Q: What chemical problem does this site pose for an antibody?

A: The target, a GIY-YIG domain-containing protein from Pseudomonadota, presents a largely helical surface where lysines and arginines lie beside aromatic side chains. A binder has to accommodate both charged groups that favor water and nonpolar groups that avoid it.

Q: Here is the target: MVFARHKGLIIKMCAFVYIIGTETPKGWKTYVGWTNDLDKRLLMHNQGKGAKFTRGLRWKLLYAEKYLDRSSAMSREFYIKRDTKLRKSVLPTEAKTHHTK

And here is the starting antibody Fv: VH: EVQLLESGGGLVQPGGSLRLSCAASGFTFSNAAMSWVRQAPGKGLEWVSSISNEGDDTYYADSVKGRFTISRDNSKNTLYLQMNSLRAEDTAVYYCAREGYIYGRGEEEEPVWGQGTTVTVSS VL: QAVLTQPASLSASPGASASLTCTLRSGISVGDYTIYWYQQKPGSPPQYLLRYGSDSDKQQGSGVPSRFSGSKDASANAGILLISGLQSEDEADYYCMIEHKDALVFGGGTKLTVL

Co-folded model of the target and the binder:
Amino acid sequence: MVFARHKGLIIKMCAFVYIIGTETPKGWKTYVGWTNDLDKRLLMHNQGKGAKFTRGLRWKLLYAEKYLDRSSAMSREFYIKRDTKLRKSVLPTEAKTHHTK
Amino acid sequence: EVQLLESGGGLVQPGGSLRLSCAASGFTFSNAAMSWVRQAPGKGLEWVSSISNEGDDTYYADSVKGRFTISRDNSKNTLYLQMNSLRAEDTAVYYCAREGYIYGRGEEEEPVWGQGTTVTVSS
Amino acid sequence: QAVLTQPASLSASPGASASLTCTLRSGISVGDYTIYWYQQKPGSPPQYLLRYGSDSDKQQGSGVPSRFSGSKDASANAGILLISGLQSEDEADYYCMIEHKDALVFGGGTKLTVL
Repeated sequence: MVFARHKGLIIKMCAFVYIIGTETPKGWKTYVGWTNDLDKRLLMHNQGKGAKFTRGLRWKLLYAEKYLDRSSAMSREFYIKRDTKLRKSVLPTEAKTHHTK
Repeated sequence: EVQLLESGGGLVQPGGSLRLSCAASGFTFSNAAMSWVRQAPGKGLEWVSSISNEGDDTYYADSVKGRFTISRDNSKNTLYLQMNSLRAEDTAVYYCAREGYIYGRGEEEEPVWGQGTTVTVSS
Repeated sequence: QAVLTQPASLSASPGASASLTCTLRSGISVGDYTIYWYQQKPGSPPQYLLRYGSDSDKQQGSGVPSRFSGSKDASANAGILLISGLQSEDEADYYCMIEHKDALVFGGGTKLTVL
């Protein structure tokens, strides 16, 4: 997370793209999103306030990337949604197949 | 040399079906999301459908939902579009496209388009 | 309303510059999107020119001359394609595109005439 501060003004310049996961009887489900605050967003998903897809389930953070620009984060979110290989690689049953930077 | 070659276009009556194919070469097909984009005669570009790199997720324009099915066979480096219940407004050149992808720091694949295949839906 | 609006046509002289606009509808902000640009000549498929998200997140397409560049005009809520030093071969249709709600959304295109 990167913050910029200019003479009494706080500017939050960071955006995160993330994958959260949950295990169900039919296997793992993943959800891809972006946020300025990972901890707050994960809490919202687990409280049923995040997205319709995530309601009623317990989610954990599997993967995240940090960006300085919202457009970069939203574009990356779009690509990650379409990258099934990456989404499968971060699942716990295939542990250690994804390497953090 | 990234190449995308569409085939399977032709003349078909309203209500008919066609299956388009797109042969890919020059890149790792199983790493790329793919799309179909069409262009009616004298008109602009219209996105039709997209598919994730392993085929698990598919996306459709509202105008084709329920009638068109995108699929891929990564063992054959081939993208498909099954078009059912065709209408006159489906008449267009259909392009196969590799969607762009950003691999993180400094690495990316740019979008690439095929030559197109023509579908004509007419009585 | 259309998600992206482009003027239908634009004319400019050889050697001059052309500024092609791609305006996003109200309710969405150009600051949130990467703008992709494509060139299409008669009888040919579209070809990728460049994308612009920010000065630190942009890409020139392979073989695309540096006289093509992207930018944004936040006050107009628009992406901009600038073509400087116009040449006769730049006469073409130009499309912008954004990634929006899992879709690829194209503008209507601008026909650029060089005369």

How should I read the results?

A: Structures and binding effects alike are computed, and none has been tested experimentally. Each round mutates the template, meaning the best design so far. Numbering is sequential along each chain, and residues without a heavy-chain or light-chain label belong to the target.

Q: What happens with heavy-chain Y59A+I102Y and light-chain D32A?

A: Heavy-chain Y59 rests against target R82, and heavy-chain I102 touches Y79 while its backbone hydrogen-bonds to R76. Light-chain D32 forms a salt bridge with R70 and contacts M74. The variant ranks far worse. It has no reliable pose, so the damage cannot be traced to a particular contact.

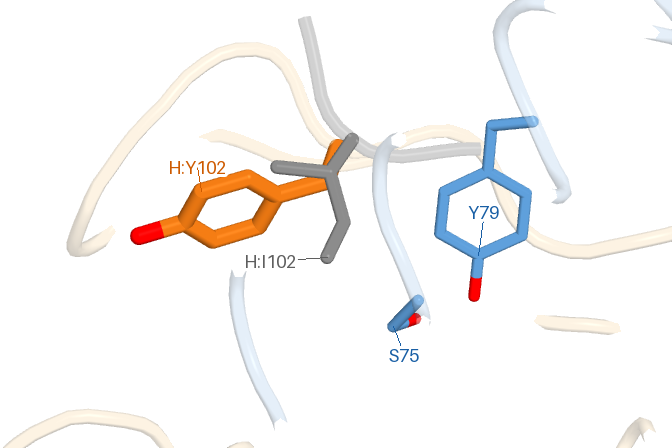
Heavy-chain I102Y is overlaid on the template pose, with the old side chain gray, the new one orange, and target S75 and Y79 blue. Each close-up shows one of several predicted models, with close polar atoms joined by dashes; the text counts only contacts that most of the models share.

Q: What about heavy-chain G106K with light-chain Y33T?

A: Heavy-chain G106, in CDR-H3, has no lasting target contact, and light-chain Y33, in CDR-L1, only grazes S71. Predicted binding is greatly improved, and this becomes the template. Neither new residue adds a contact. Elsewhere, heavy-chain D57 gains a salt bridge to target K101, while heavy-chain Y101 loses hydrogen bonds to R76 and D83. The benefit may be indirect, since the contacts do not readily explain it.

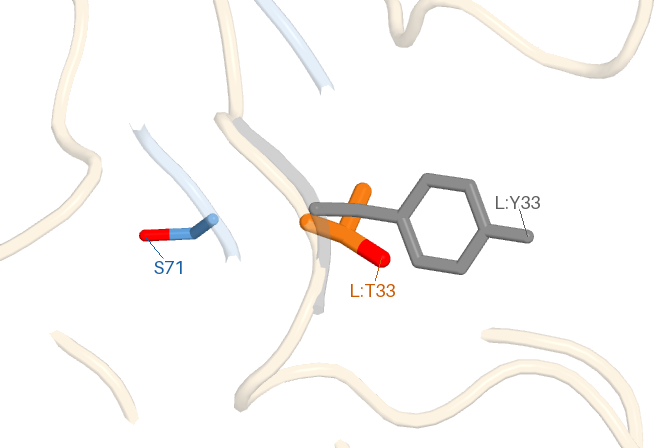
Light-chain Y33T is shown beside target S71.

Q: How does heavy-chain Y59Q with light-chain D32F+D102Q fare?

A: Heavy-chain Y59 and the backbone of light-chain D102 both meet R82, while light-chain D32 pairs with R70. This design is predicted to bind far worse and cannot be placed with confidence. Disturbing the surroundings of two target arginines may be responsible.

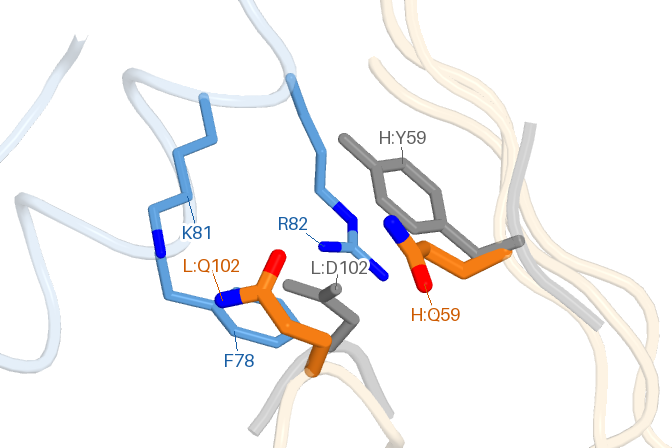
Light-chain D102Q and heavy-chain Y59Q are overlaid on the template pose near target F78, K81 and R82.

Q: And heavy-chain E54R with light-chain A103F?

A: The CDR-H2 glutamate lies against T84 and K85 and forms a salt bridge with K88; the CDR-L3 alanine brushes F78. Predicted binding is sharply reduced, leaving no dependable pose. An arginine facing two lysines plausibly meets repulsion, though the added phenylalanine could also contribute.

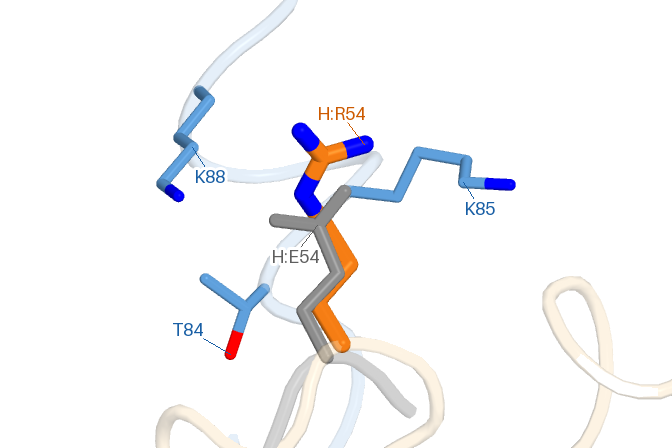
Heavy-chain E54R is superimposed on the template pose beside target T84, K85 and K88.

Q: What does heavy-chain D56T+Y59D do?

A: Both sit in CDR-H2, where the aspartate touches T84 and pairs with K88, and the tyrosine lies against R82. The pair ranks worse. The new aspartate forms a salt bridge with R82, but the threonine only skims T84, and the bridge from heavy-chain D57 to target K101 disappears. The new charge pair apparently fails to repay these losses.

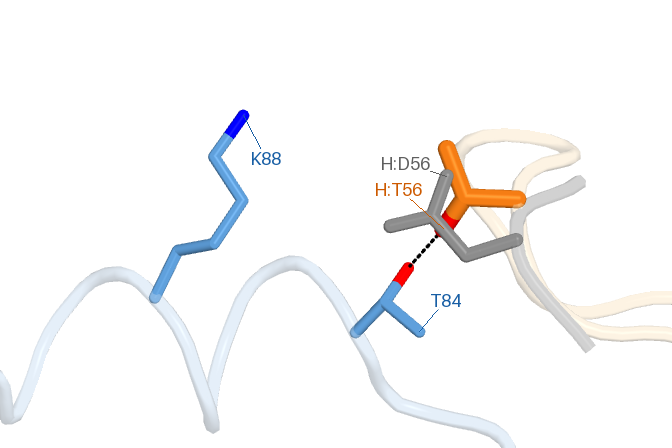
Heavy-chain D56T appears with target T84 and K88.

Q: What follows from heavy-chain S30W+D57R?

A: The CDR-H1 serine hydrogen-bonds to K85, and the CDR-H2 aspartate pairs with target K101. The modelled interface deteriorates badly, and its geometry becomes uncertain. Charge reversal beside a lysine and the bulk of tryptophan are both possible causes.

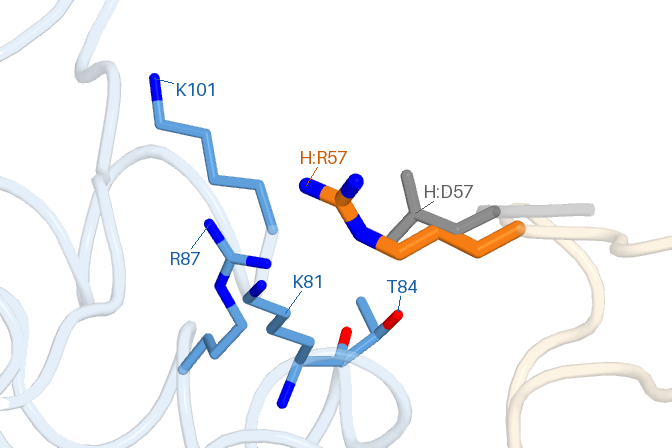
Heavy-chain D57R is shown among target K81, T84, R87 and K101.

Q: How about light-chain D57N+E99V?

A: Light-chain D57, in CDR-L2, hydrogen-bonds to S72. Light-chain E99, in CDR-L3, lies across S75, F78 and Y79, hydrogen-bonding to the serine and tyrosine. Predicted binding is reduced. The asparagine bonds to S71 instead, and the valine reaches only F78. Valine may be too short to replace the lost hydrogen bonds with packing, although its effect is not isolated.

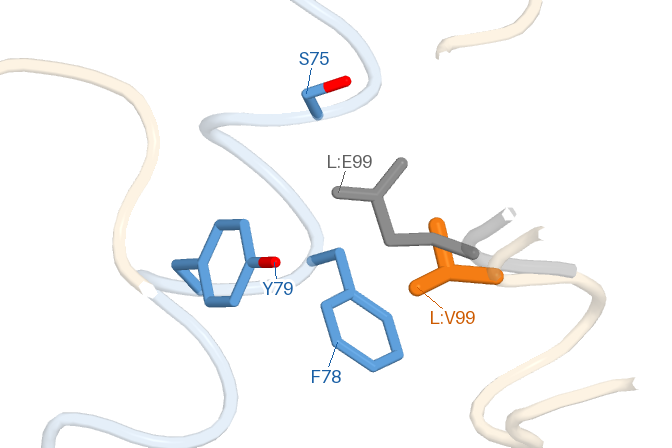
Light-chain E99V is drawn with target S75, F78 and Y79.

Q: What comes of heavy-chain N53Q+Y103F with light-chain D32K?

A: Heavy-chain N53, in CDR-H2, hydrogen-bonds along the stretch from R82 to K85. Heavy-chain Y103 bonds to target Y63 and touches E65 and R76, while light-chain D32 pairs with R70. The result ranks far worse, without a trustworthy pose. Glutamine may overreach the asparagine's network, phenylalanine lacks the bonding hydroxyl, and lysine could repel R70.

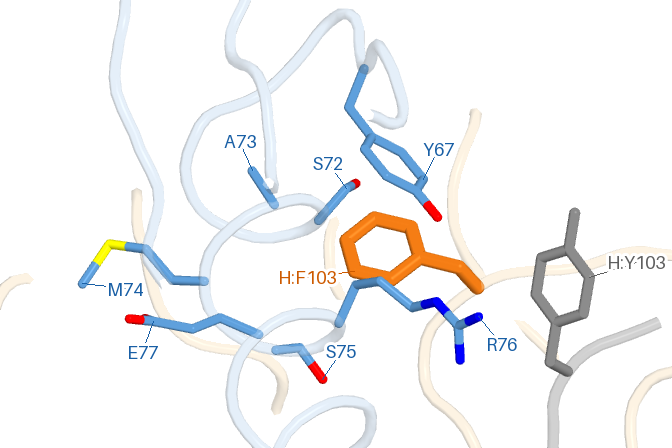
Heavy-chain Y103F is overlaid on the template pose near target Y67, S75 and R76.

Q: And heavy-chain Y101I with light-chain Y36R+L104P?

A: Heavy-chain Y101 leans on Y79, light-chain Y36 lightly touches S75 and Y79, and light-chain L104 contacts F78. This variant is predicted to bind much worse. Its placement is unresolved, but an added charge and a backbone-restricting proline may disrupt packing around the target's aromatic pair.

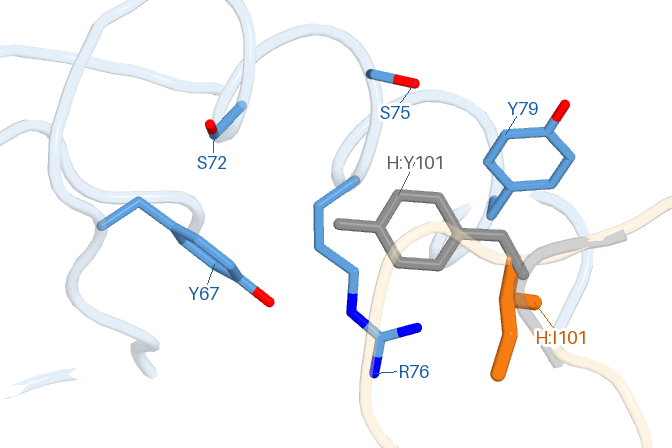
Heavy-chain Y101I appears near target S75, R76 and Y79.

Q: Where does heavy-chain D56H+Y101S land?

A: The aspartate contacts T84 and pairs with K88, while the tyrosine rests on Y79. Predicted binding is greatly reduced. Histidine keeps the T84 contact without the salt bridge, serine scarcely reaches Y79, and heavy-chain D57 loses target K101. Weaker charge pairing and aromatic packing probably combine.

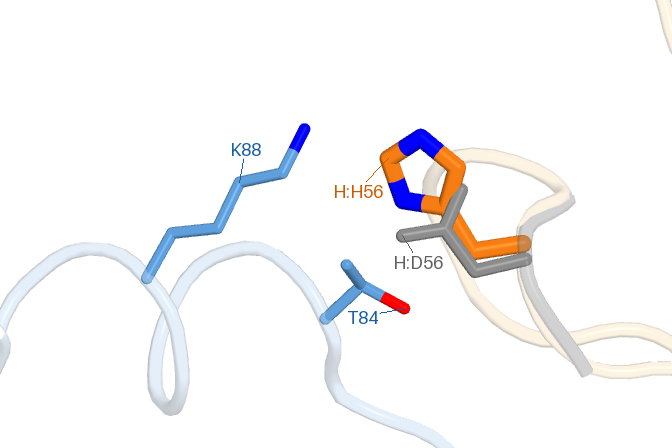
Heavy-chain D56H is shown beside target T84 and K88.

Q: What is the effect of heavy-chain N31W+S52Y?

A: The CDR-H1 asparagine hydrogen-bonds to K85; the CDR-H2 serine sits against R82 and bonds to T84. The design ranks far worse, and no clear binding arrangement emerges. Large rings may not fit where these small polar residues approach the target.

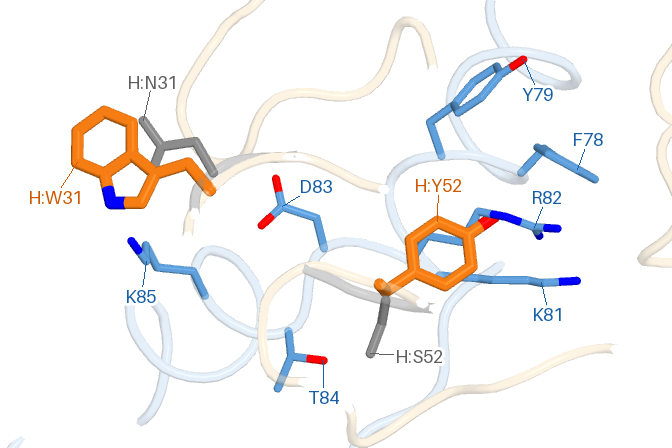
Heavy-chain N31W+S52Y is superimposed on the template pose near target R82, T84 and K85.

Q: What about heavy-chain S52N+G100H with light-chain T34N?

A: That same serine meets R82 and T84, the CDR-H3 glycine grazes Y79, and the CDR-L1 threonine brushes S71 and S75. The modelled interface deteriorates severely. Crowding by the larger heavy-chain residues is plausible, but there is no reliable pose to confirm it.

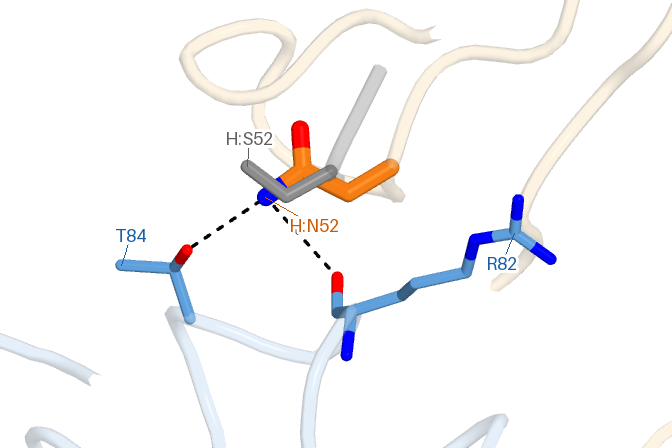
Heavy-chain S52N is drawn with target R82 and T84.

Q: How does heavy-chain A33L with light-chain D32L+E99L fare?

A: Heavy-chain A33, in CDR-H1, touches R82. Light-chain D32 pairs with R70 and contacts M74, and light-chain E99 hydrogen-bonds to S75 and Y79 while touching F78. The combination ranks better and becomes the template. Heavy-chain L33 reaches Y79 as well as R82, light-chain L32 lies against R70 and M74, and light-chain L99 covers S75, F78 and Y79. Nonpolar packing seems to outweigh the lost polar bonds, though no single leucine can take the credit.

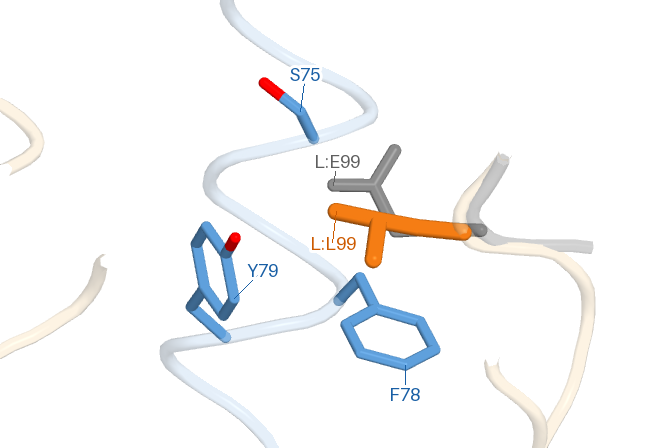
Light-chain E99L appears with target S75, F78 and Y79.

Q: What happens with heavy-chain S30W+N53L+E108I?

A: The serine now only grazes K85, the asparagine hydrogen-bonds to D83, T84 and K85, and the CDR-H3 glutamate bonds to Y79. Predicted binding is strongly reduced. Tryptophan adds no real contact, while leucine and isoleucine touch D83 and Y79, respectively, without hydrogen bonds. Here packing appears unable to replace polar recognition.

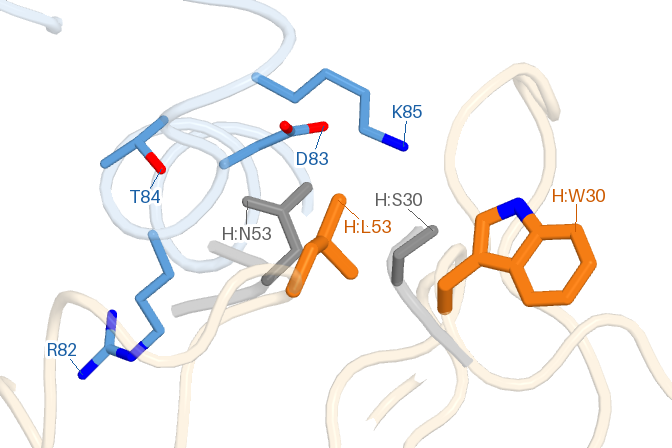
Heavy-chain S30W+N53L is shown along target R82, D83, T84 and K85.

Q: And light-chain Y36N+S54T?

A: The CDR-L1 tyrosine hydrogen-bonds to Y79, and the CDR-L2 serine to D69. Predicted binding is essentially unchanged, so the template stays. The asparagine makes no stable contact, while the threonine keeps the D69 bond and adds packing. An unfavorable approach of light-chain D57 to target D69 also disappears, so gains and losses may cancel.

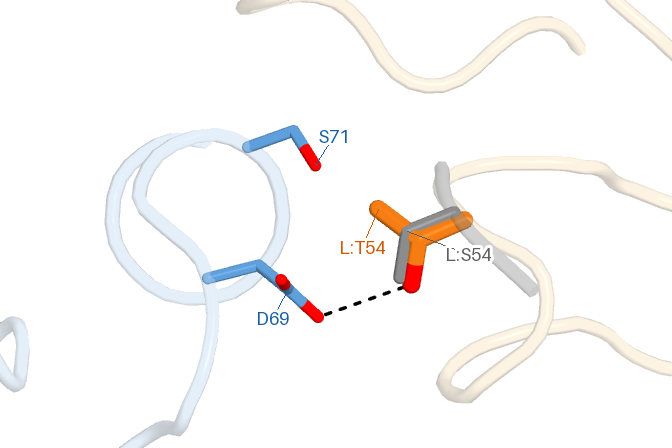
Light-chain S54T is drawn beside target D69 and S71.

Q: What does heavy-chain N53K+K106T with light-chain T34Y do?

A: Heavy-chain N53 bonds to D83, T84 and K85. Heavy-chain K106 just brushes R76, as light-chain T34 does S71 and S75. This design ranks far worse and has no convincing pose. Lysine may break the asparagine's network, although the other mutations could matter too.

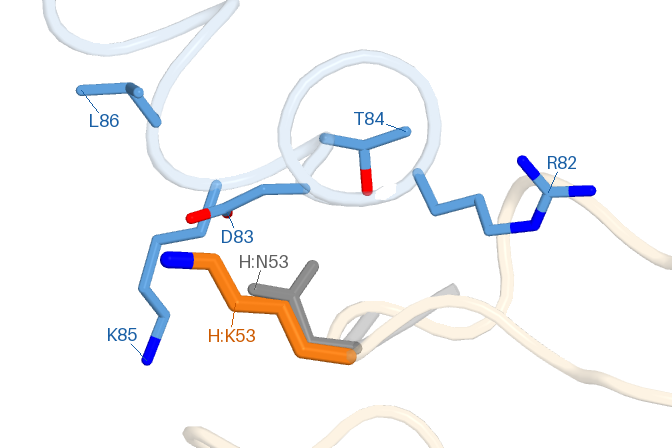
Heavy-chain N53K is overlaid on the template pose near target D83, T84 and K85.

Q: How about heavy-chain G104P with light-chain L99E?

A: The CDR-H3 glycine has no persistent contact, and the leucine covers S75, F78 and Y79. The variant is predicted to bind far worse. Glutamate restores hydrogen bonds to S75 and Y79, and proline touches L86, but heavy-chain E108 loses Y79. Burying a charge may cost more than those bonds return, or proline may distort the loop.

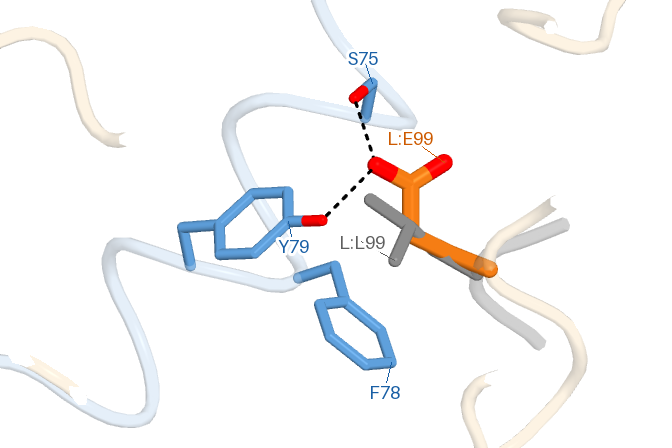
Light-chain L99E is shown with target S75, F78 and Y79.

Q: What comes of heavy-chain S52Y with light-chain T33V+H100F?

A: All make only glancing contacts: the serine with R82 and T84, the threonine with S71, and the histidine with F78. Predicted binding is greatly reduced, and the pose is uncertain. Every enlargement of heavy-chain S52 accompanies a large drop, suggesting limited room there.

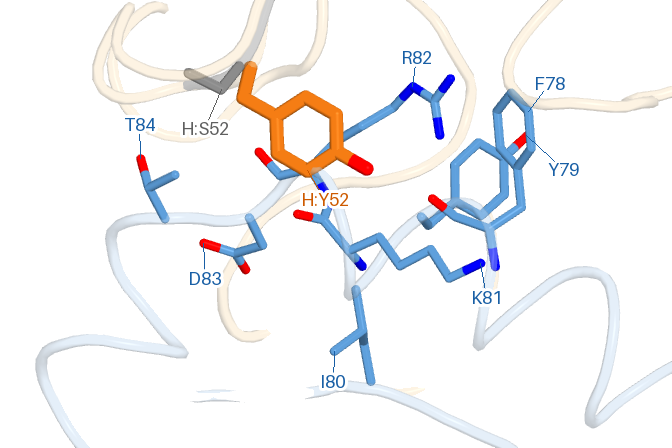
Heavy-chain S52Y is superimposed on the template pose near target R82, D83 and T84.

Q: Which design is best overall?

A: It carries heavy-chain A33L+G106K and light-chain D32L+Y33T+E99L. It ranks far better than the start, with moderate confidence in its predicted interface.

Its sequence is: VH: EVQLLESGGGLVQPGGSLRLSCAASGFTFSNALMSWVRQAPGKGLEWVSSISNEGDDTYYADSVKGRFTISRDNSKNTLYLQMNSLRAEDTAVYYCAREGYIYGRKEEEEPVWGQGTTVTVSS VL: QAVLTQPASLSASPGASASLTCTLRSGISVGLTTIYWYQQKPGSPPQYLLRYGSDSDKQQGSGVPSRFSGSKDASANAGILLISGLQSEDEADYYCMILHKDALVFGGGTKLTVL

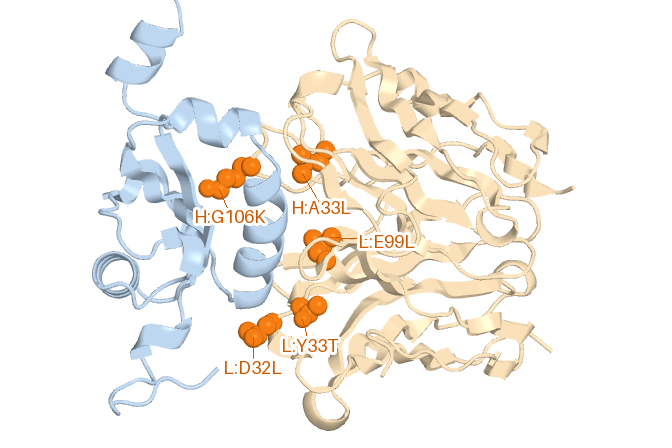
The whole final complex shows the target in pale blue and the binder in pale orange, with side chains that differ from the start as orange spheres.

Q: What does this target want from a binder?

A: The predictions favor nonpolar cover over M74, F78 and Y79, supplied by light-chain L32, L99 and L104 and heavy-chain L33 and Y101. From R82 to K88, they favor mostly polar partners: heavy-chain N53 for hydrogen bonds, a small heavy-chain S52, and acidic heavy-chain E54 and D56 facing target K88, with aromatic heavy-chain Y59 against R82. They also favor heavy-chain K106 together with light-chain T33, for unclear reasons.

They disfavor positive charges facing the target's basic residues, bulky rings in place of the small polar residues of CDR-H1 and CDR-H2, and loss of the asparagine's network. Because every round combines mutations, each preference at a single position remains an inference.